The site on this NlpC/P60 domain-containing protein from Vibrionaceae posed a mixed chemical problem: a helical surface with exposed leucine, phenylalanine and alanine side chains lay between small polar residues and a cluster of glutamates. A binder had to cover the nonpolar part while accommodating the polar groups around it. All structures and effects described here came from computational prediction, with nothing measured in a laboratory.

Target sequence: MTGCESPTSAENRPDHSSYHETNRPTTLAPSGSDLDTSKSLALFAYFEEWEGTPYRYGGASKRGIDCSAFTQQAFLAVYEHSLPRTTRQQIKTGDKISLATADHGDLIFFKTGSTRYHVGIYIGEKQFMHASSSKGVTISRVDNPYWSARVIDVRRYPLQ

Starting minibinder, 83 residues: SDDDERRARVRLIRMLIDILLDLLERLIDRLDPEDREKYQRRLNMFKRFARELHDARDLVMLFRMIVKSIIKVIRIIARQRRQ

The two are predicted to dock like this:
Amino acid sequence: MTGCESPTSAENRPDHSSYHETNRPTTLAPSGSDLDTSKSLALFAYFEEWEGTPYRYGGASKRGIDCSAFTQQAFLAVYEHSLPRTTRQQIKTGDKISLATADHGDLIFFKTGSTRYHVGIYIGEKQFMHASSSKGVTISRVDNPYWSARVIDVRRYPLQ
Amino acid sequence: SDDDERRARVRLIRMLIDILLDLLERLIDRLDPEDREKYQRRLNMFKRFARELHDARDLVMLFRMIVKSIIKVIRIIARQRRQ
Repeated sequence: MTGCESPTSAENRPDHSSYHETNRPTTLAPSGSDLDTSKSLALFAYFEEWEGTPYRYGGASKRGIDCSAFTQQAFLAVYEHSLPRTTRQQIKTGDKISLATADHGDLIFFKTGSTRYHVGIYIGEKQFMHASSSKGVTISRVDNPYWSARVIDVRRYPLQ
Repeated sequence: SDDDERRARVRLIRMLIDILLDLLERLIDRLDPEDREKYQRRLNMFKRFARELHDARDLVMLFRMIVKSIIKVIRIIARQRRQ
């Protein structure tokens, strides 16, 4: 069972400057920003097809979807990368990185209760896509006090 | 030539994207503050895509996404005015 929980409400904060360029400290070859941007576009297009889909614990369809099912399906559709079904399994995959170095396509994990975890896809500018229990599939901010207080892990994957 | 036609299509779609971005920005200004902040961030993301994308297929996809956002914002404005 997935233990995905999201806040029912969150207070907005003034926007922080996020001029972190997409630094490529370990780029082996000159990367075309067009390819990276194309994947970002594809992820956002995927999100747009799902936006507003209601949250459902254990759900995996347009009738209702949970947080780890959303990340699993998005990763497969956009990056051709298989993730395990549950949040608890997903947090054990990929390379652990710091929130300060999070980049587009990284997974961000939250602890929302003593035994409840939540996951979303970071999309830059302190934003992440997820299936929220109160809002369905939506974009939320990592620097929102509710979410920022609950971040426990960030995972990076070898994506195309 | 085929390259000339492709370049002309890209220029046309970029012009249409710019027009739609201007329209979306004006519509966003009519939203209540909570919705305005959400869609302003989405607009900023669309503007970044417009600057960085060069492929015609990607630009067509971006165009369609902007149109969908415009429709969503119009629906929100209509609901706000009915209440």

The binder's second and third helices, and the loop joining them, lay against target Thr37, Leu41, Phe44 and Ala45, with target Glu48 and Glu51 at one edge. Each candidate was made from the incumbent, the best design so far, and compared with it.

Mutating methionine 15 to arginine likely left complex formation unaffected. Neither side chain at this position in the binder's first helix made steady contact with the target, so the added charge had no evident partner. The starting design remained the incumbent.

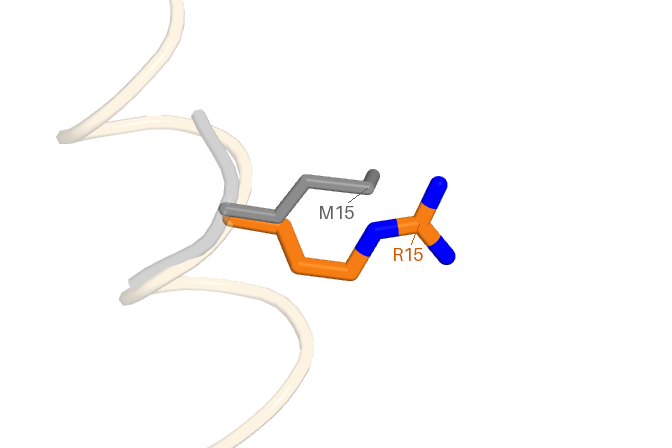
Methionine 15 to arginine, with the old side chain gray and the new one orange; target residues, blue in the close-ups, are too distant to appear here. Throughout, dashed lines are the polar contacts of just the one model drawn; the discussion ignores those that don't recur across predictions.

With aspartate 55 to histidine and methionine 65 to phenylalanine, affinity was estimated to be far lower than the incumbent's. Loop position 55 made no steady target contact in either form. In the third helix, Phe65 covered the same target residues as methionine had (Leu41, Phe44, Ala45 and Glu48), but binder Met61 lost target Ala45 and binder Leu62 lost target Leu41. The rigid ring may have held its neighbors off the surface, despite new polar contacts elsewhere, although the two mutations were not separated.

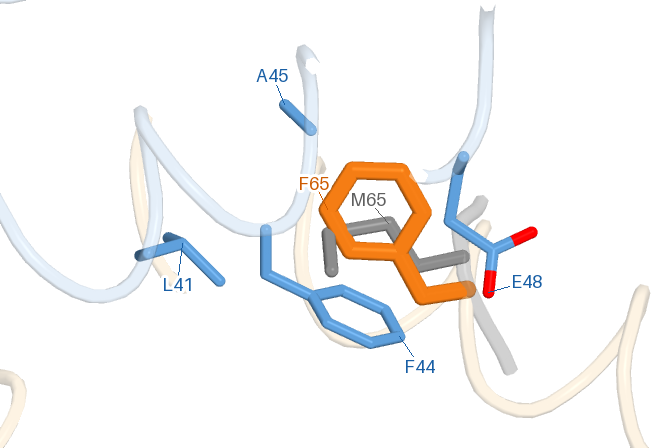
Methionine 65 to phenylalanine, with target Leu41, Phe44, Ala45 and Glu48.

The change of lysine 68 to arginine was predicted to be neutral for binding. In the third helix, lysine had only grazed target Glu48, whereas arginine formed a salt bridge with it. The added contact brought no evident benefit, and lysine was retained.

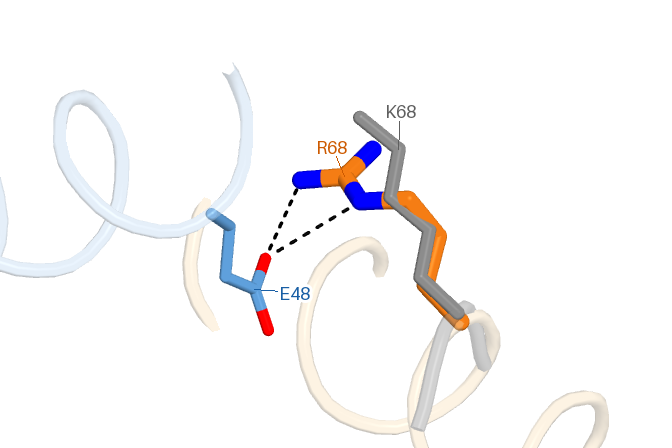
Lysine 68 to arginine, with target Glu48.

When leucine 53 to glycine was applied, the modelled association weakened. Leucine had reached from the binder's loop to target Thr37 and Leu41, while glycine kept only marginal contact with Thr37. Binder Phe49 also lost Thr37, although binder His54 gained it. Removing the side chain probably uncovered nonpolar surface and may have loosened the loop.

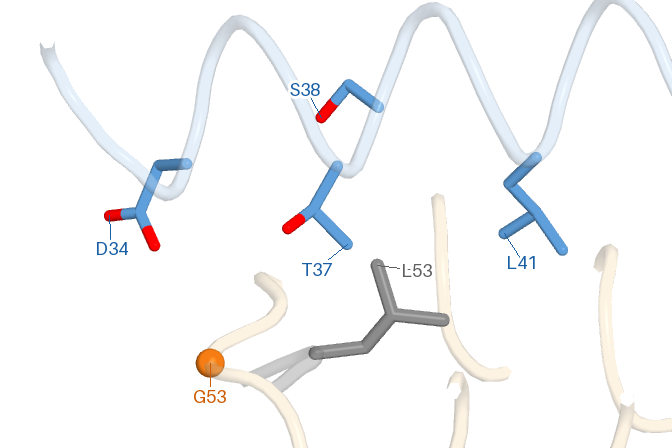
Leucine 53 to glycine, with target Asp34, Thr37, Ser38 and Leu41.

Set against the incumbent, the serine 69 to glutamine variant was predicted to bind more tightly. Serine, in the third helix, had scarcely reached target Glu48. The longer glutamine both lay against that residue and hydrogen-bonded to it, suggesting that reach and an amide donor suited this acidic edge. Although binder Arg41 no longer rested on target Arg141, the candidate became the incumbent, and Gln69 was carried forward.

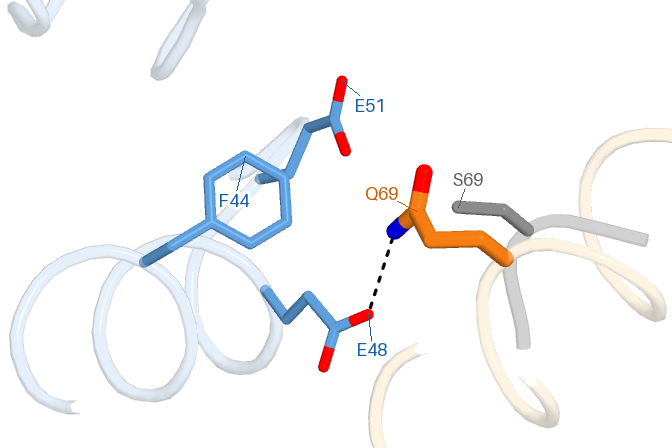
Serine 69 to glutamine, with target Phe44, Glu48 and Glu51.

Combining leucine 53 to phenylalanine with aspartate 58 to glycine looked like a large step backward in the prediction. Phe53 kept target Thr37 and Leu41 and added Ser38. Gly58, however, gave up the aspartate's hydrogen bond to target Ser38 and most of its contact with Leu41, and a salt bridge from binder Lys68 to target Glu49 disappeared. The missing hydrogen bond, a glycine destabilizing the third helix, or the bulkier ring could each have contributed.

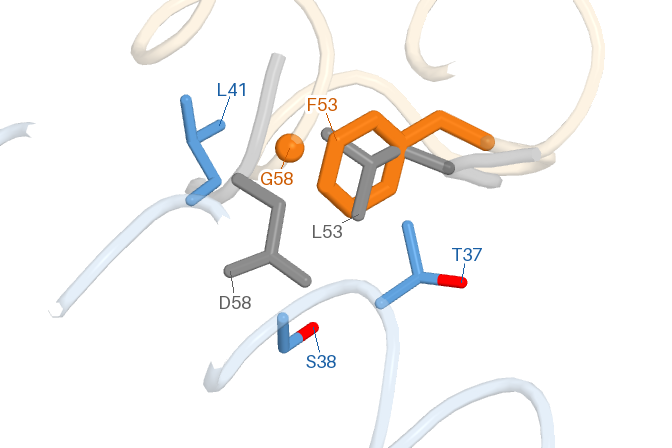
Leucine 53 to phenylalanine and aspartate 58 to glycine, with target Thr37, Ser38 and Leu41.

Leucine 53 to methionine together with aspartate 58 to glutamate likely disfavored complex formation strongly. Met53 retained target Thr37 and Leu41, while Glu58 preserved the hydrogen bond to target Ser38 and lay against both Ser38 and Leu41. The contacts did not explain so large a loss.

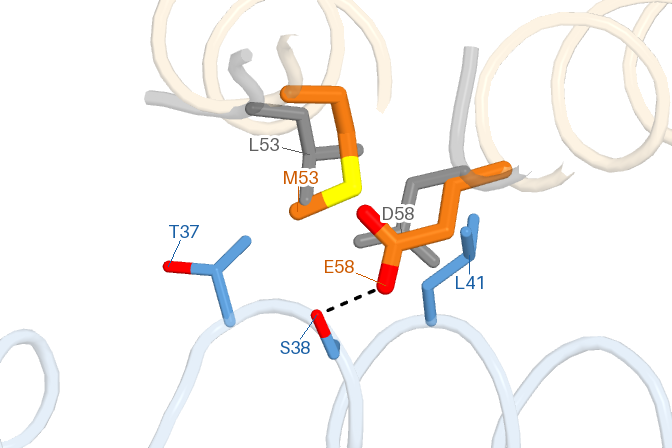
Leucine 53 to methionine and aspartate 58 to glutamate, with target Thr37, Ser38 and Leu41.

For tyrosine 39 to tryptophan with leucine 62 to valine, estimated affinity was close to the incumbent's. Position 39, in the second helix, had no steady target contact with either ring, and the smaller Val62 in the third helix still reached target Leu41. Elsewhere, gains and losses may have balanced: binder Lys68 gained a salt bridge to target Glu48, for example, while binder Lys38 lost its own to target Glu51. Neither mutation was kept.

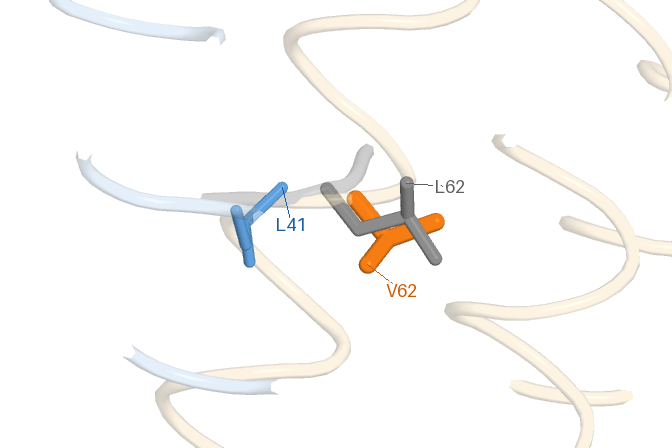
Leucine 62 to valine, with target Leu41.

The change of arginine 42 to glutamine was predicted to hurt binding severely. From the second helix, arginine had both rested on target Phe44 and formed a salt bridge with target Glu51. Glutamine kept only the contact with Phe44. Binder Lys68 also lost target Glu48 and Glu49, and binder Gln69 lost its hydrogen bond to Glu48. The long, positive side chain therefore appeared to secure the binder along the whole acidic edge.

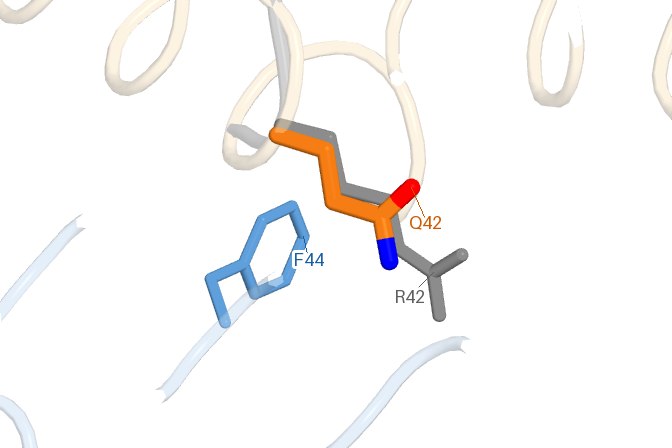
Arginine 42 to glutamine, with the old binder laid onto the new pose beside target Phe44.

When phenylalanine 49 to methionine and leucine 53 to isoleucine were applied, contact with the target was expected to weaken. Phe49, in the second helix, had spanned target Thr37, Ser40 and Leu41, but methionine no longer reached Thr37. Ile53 kept Thr37 and lost Leu41. Both replacements were hydrophobic, so the decline probably reflected shape, though neither could be singled out.

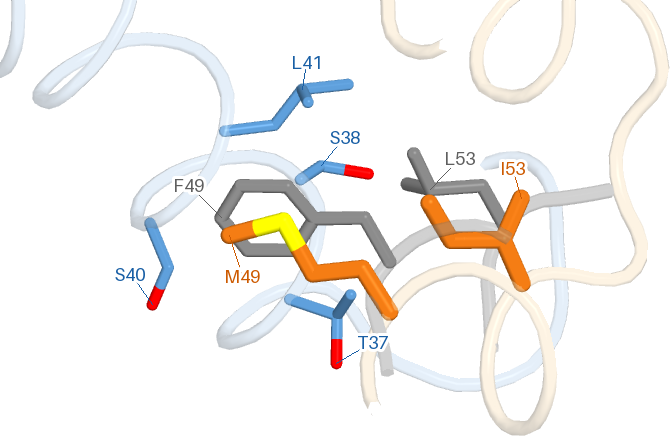
Phenylalanine 49 to methionine and leucine 53 to isoleucine, with target Thr37, Ser38, Ser40 and Leu41.

Compared with the incumbent, the variant carrying leucine 53 to methionine and leucine 62 to isoleucine was predicted to bind more weakly. Ile62 maintained contact with target Leu41, but Met53 exchanged Leu41 for Ser38, and binder Glu52 no longer lay against target Thr37. Reduced cover of Leu41 was a possible cause, but could not account for the earlier Met53 candidate, which had kept that contact.

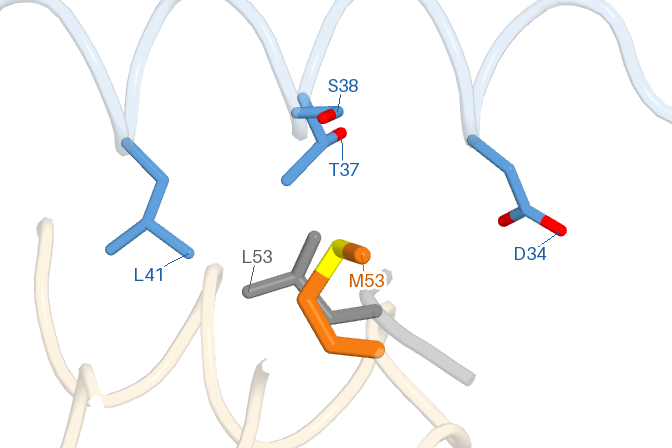
Leucine 53 to methionine, with target Asp34, Thr37, Ser38 and Leu41.

The mutant with phenylalanine 49 to valine and leucine 53 to tyrosine looked, as modelled, like a major setback. Val49 lost target Ser40. Tyr53 kept target Thr37 and Leu41, and it both touched Ser38 and hydrogen-bonded to its backbone. The binder shifted on the target, and its Asp58 lost target Leu41. Moving aromatic bulk from the helix to the loop may have disturbed the fit more than the new bond could repay.

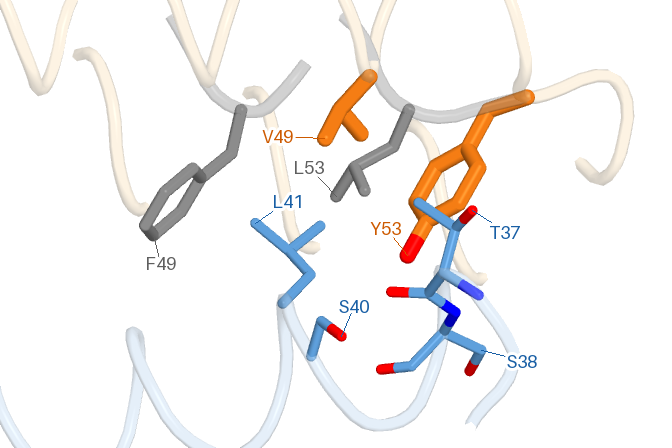
Leucine 53 to tyrosine and phenylalanine 49 to valine, with target Thr37, Ser38, Ser40 and Leu41.

Arginine 42 to glycine with leucine 53 to asparagine likely disfavored complex formation by a wide margin. No binding arrangement was predicted with confidence, so new contacts could not be assigned. The pair removed the side chain that had engaged target Phe44 and Glu51 and placed a polar one where leucine had covered target Thr37 and Leu41. The result agreed with the earlier single mutations at both positions.

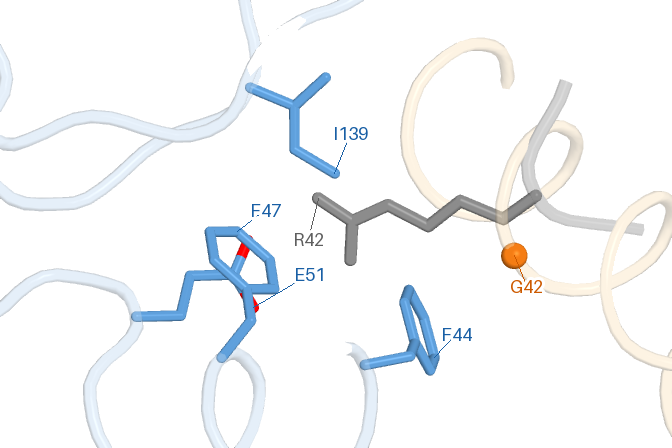
Arginine 42 to glycine, with target Phe44, Phe47, Glu51 and Ile139.

The affinity of the glutamine 69 to phenylalanine variant was estimated to be lower than the incumbent's. The ring could not donate glutamine's hydrogen bond and made only glancing contact with target Glu48. The binder moved, gaining some packing elsewhere but losing the salt bridge from its Lys38 to target Glu51 and the hydrogen bond from its Glu52 to target Thr37. Taken with the serine result, this suggested that size alone was insufficient at position 69.

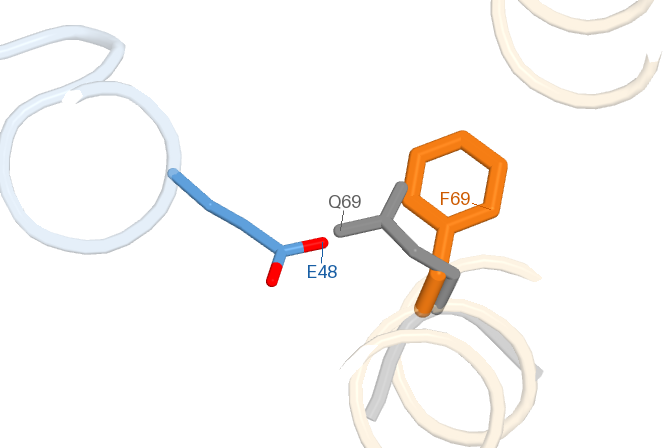
Glutamine 69 to phenylalanine, with the old binder laid onto the new pose beside target Glu48.

The change of phenylalanine 49 to histidine was computed to hurt binding. Histidine still lay against target Thr37 and Leu41 and formed a hydrogen bond to target Ser40, while binder Asp58 lost contact with Leu41. The new bond apparently did not compensate for placing a smaller, more polar ring over a partly nonpolar patch.

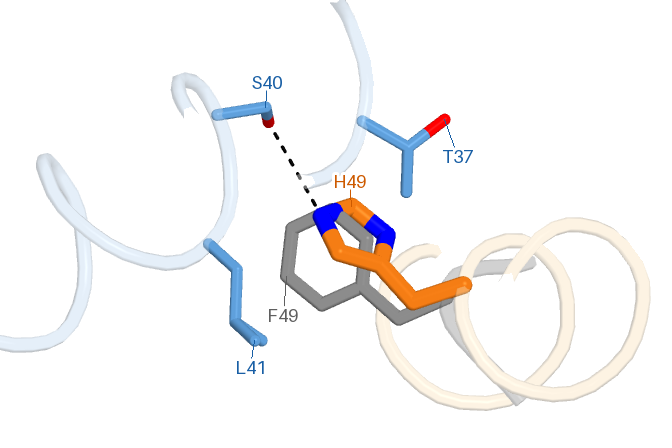
Phenylalanine 49 to histidine, with target Thr37, Ser40 and Leu41.

When asparagine 44 to arginine and methionine 65 to valine were applied, the predicted association strengthened. Asn44, in the second helix, had made no steady target contact, whereas arginine reached Glu125 in a target loop and formed a salt bridge. Val65 kept target Phe44 and Ala45 but gave up Leu41 and Glu48. Binder Met61 gained target Ala42 and binder Leu53 gained target Ser38, although binder Asp58 lost target Leu41. The new charge pair, closer seating over a smaller side chain, or both may have been responsible. Both mutations were kept.

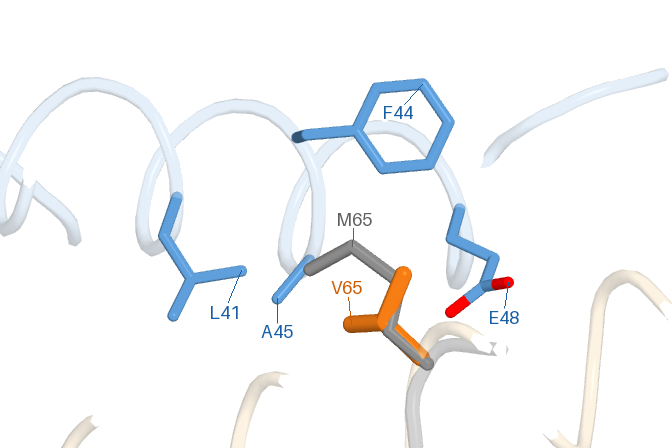
Methionine 65 to valine, with target Leu41, Phe44, Ala45 and Glu48.

This last candidate was the best overall, combining Arg44, Val65 and Gln69. Its interface was modelled with confidence, and it was predicted to bind far better than the starting design.

Final sequence: SDDDERRARVRLIRMLIDILLDLLERLIDRLDPEDREKYQRRLRMFKRFARELHDARDLVMLFRVIVKQIIKVIRIIARQRRQ

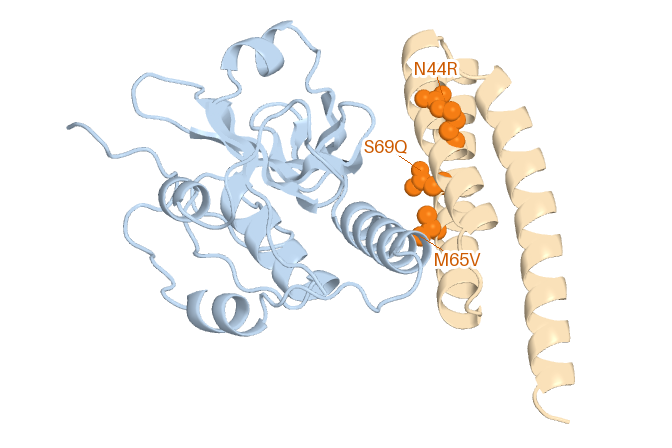
The final complex, with the target pale blue, the binder pale orange and the side chains that differ from the start shown as orange spheres.

Overall, the predictions favored a closely fitted nonpolar center bordered by positive charges and hydrogen-bonding groups. On the binder, Phe49 and Leu53 suited the patch around target Thr37, Met61 and Leu62 covered target Leu41, and Met45 and Phe46 lay on target Phe44. Every candidate that replaced Phe49 or Leu53 fared worse, as did both that replaced Asp58, the partner of target Ser38, although most of these were paired mutations. At the acidic edge, the predictions favored arginine at binder position 42 for target Glu51 and glutamine at 69 for target Glu48, with binder Lys38, Lys68 and Lys72 supplying further salt bridges. Arginine at 44, reaching target Glu125, and a compact valine at 65 were supported only as a pair.

The predictions argued against removing the charge at binder position 42, stripping the side chain from 53, making 49 polar, or placing phenylalanine at 69 and possibly at 65. An added hydrogen bond or salt bridge did not by itself ensure a predicted gain, particularly where it came at the expense of nonpolar fit.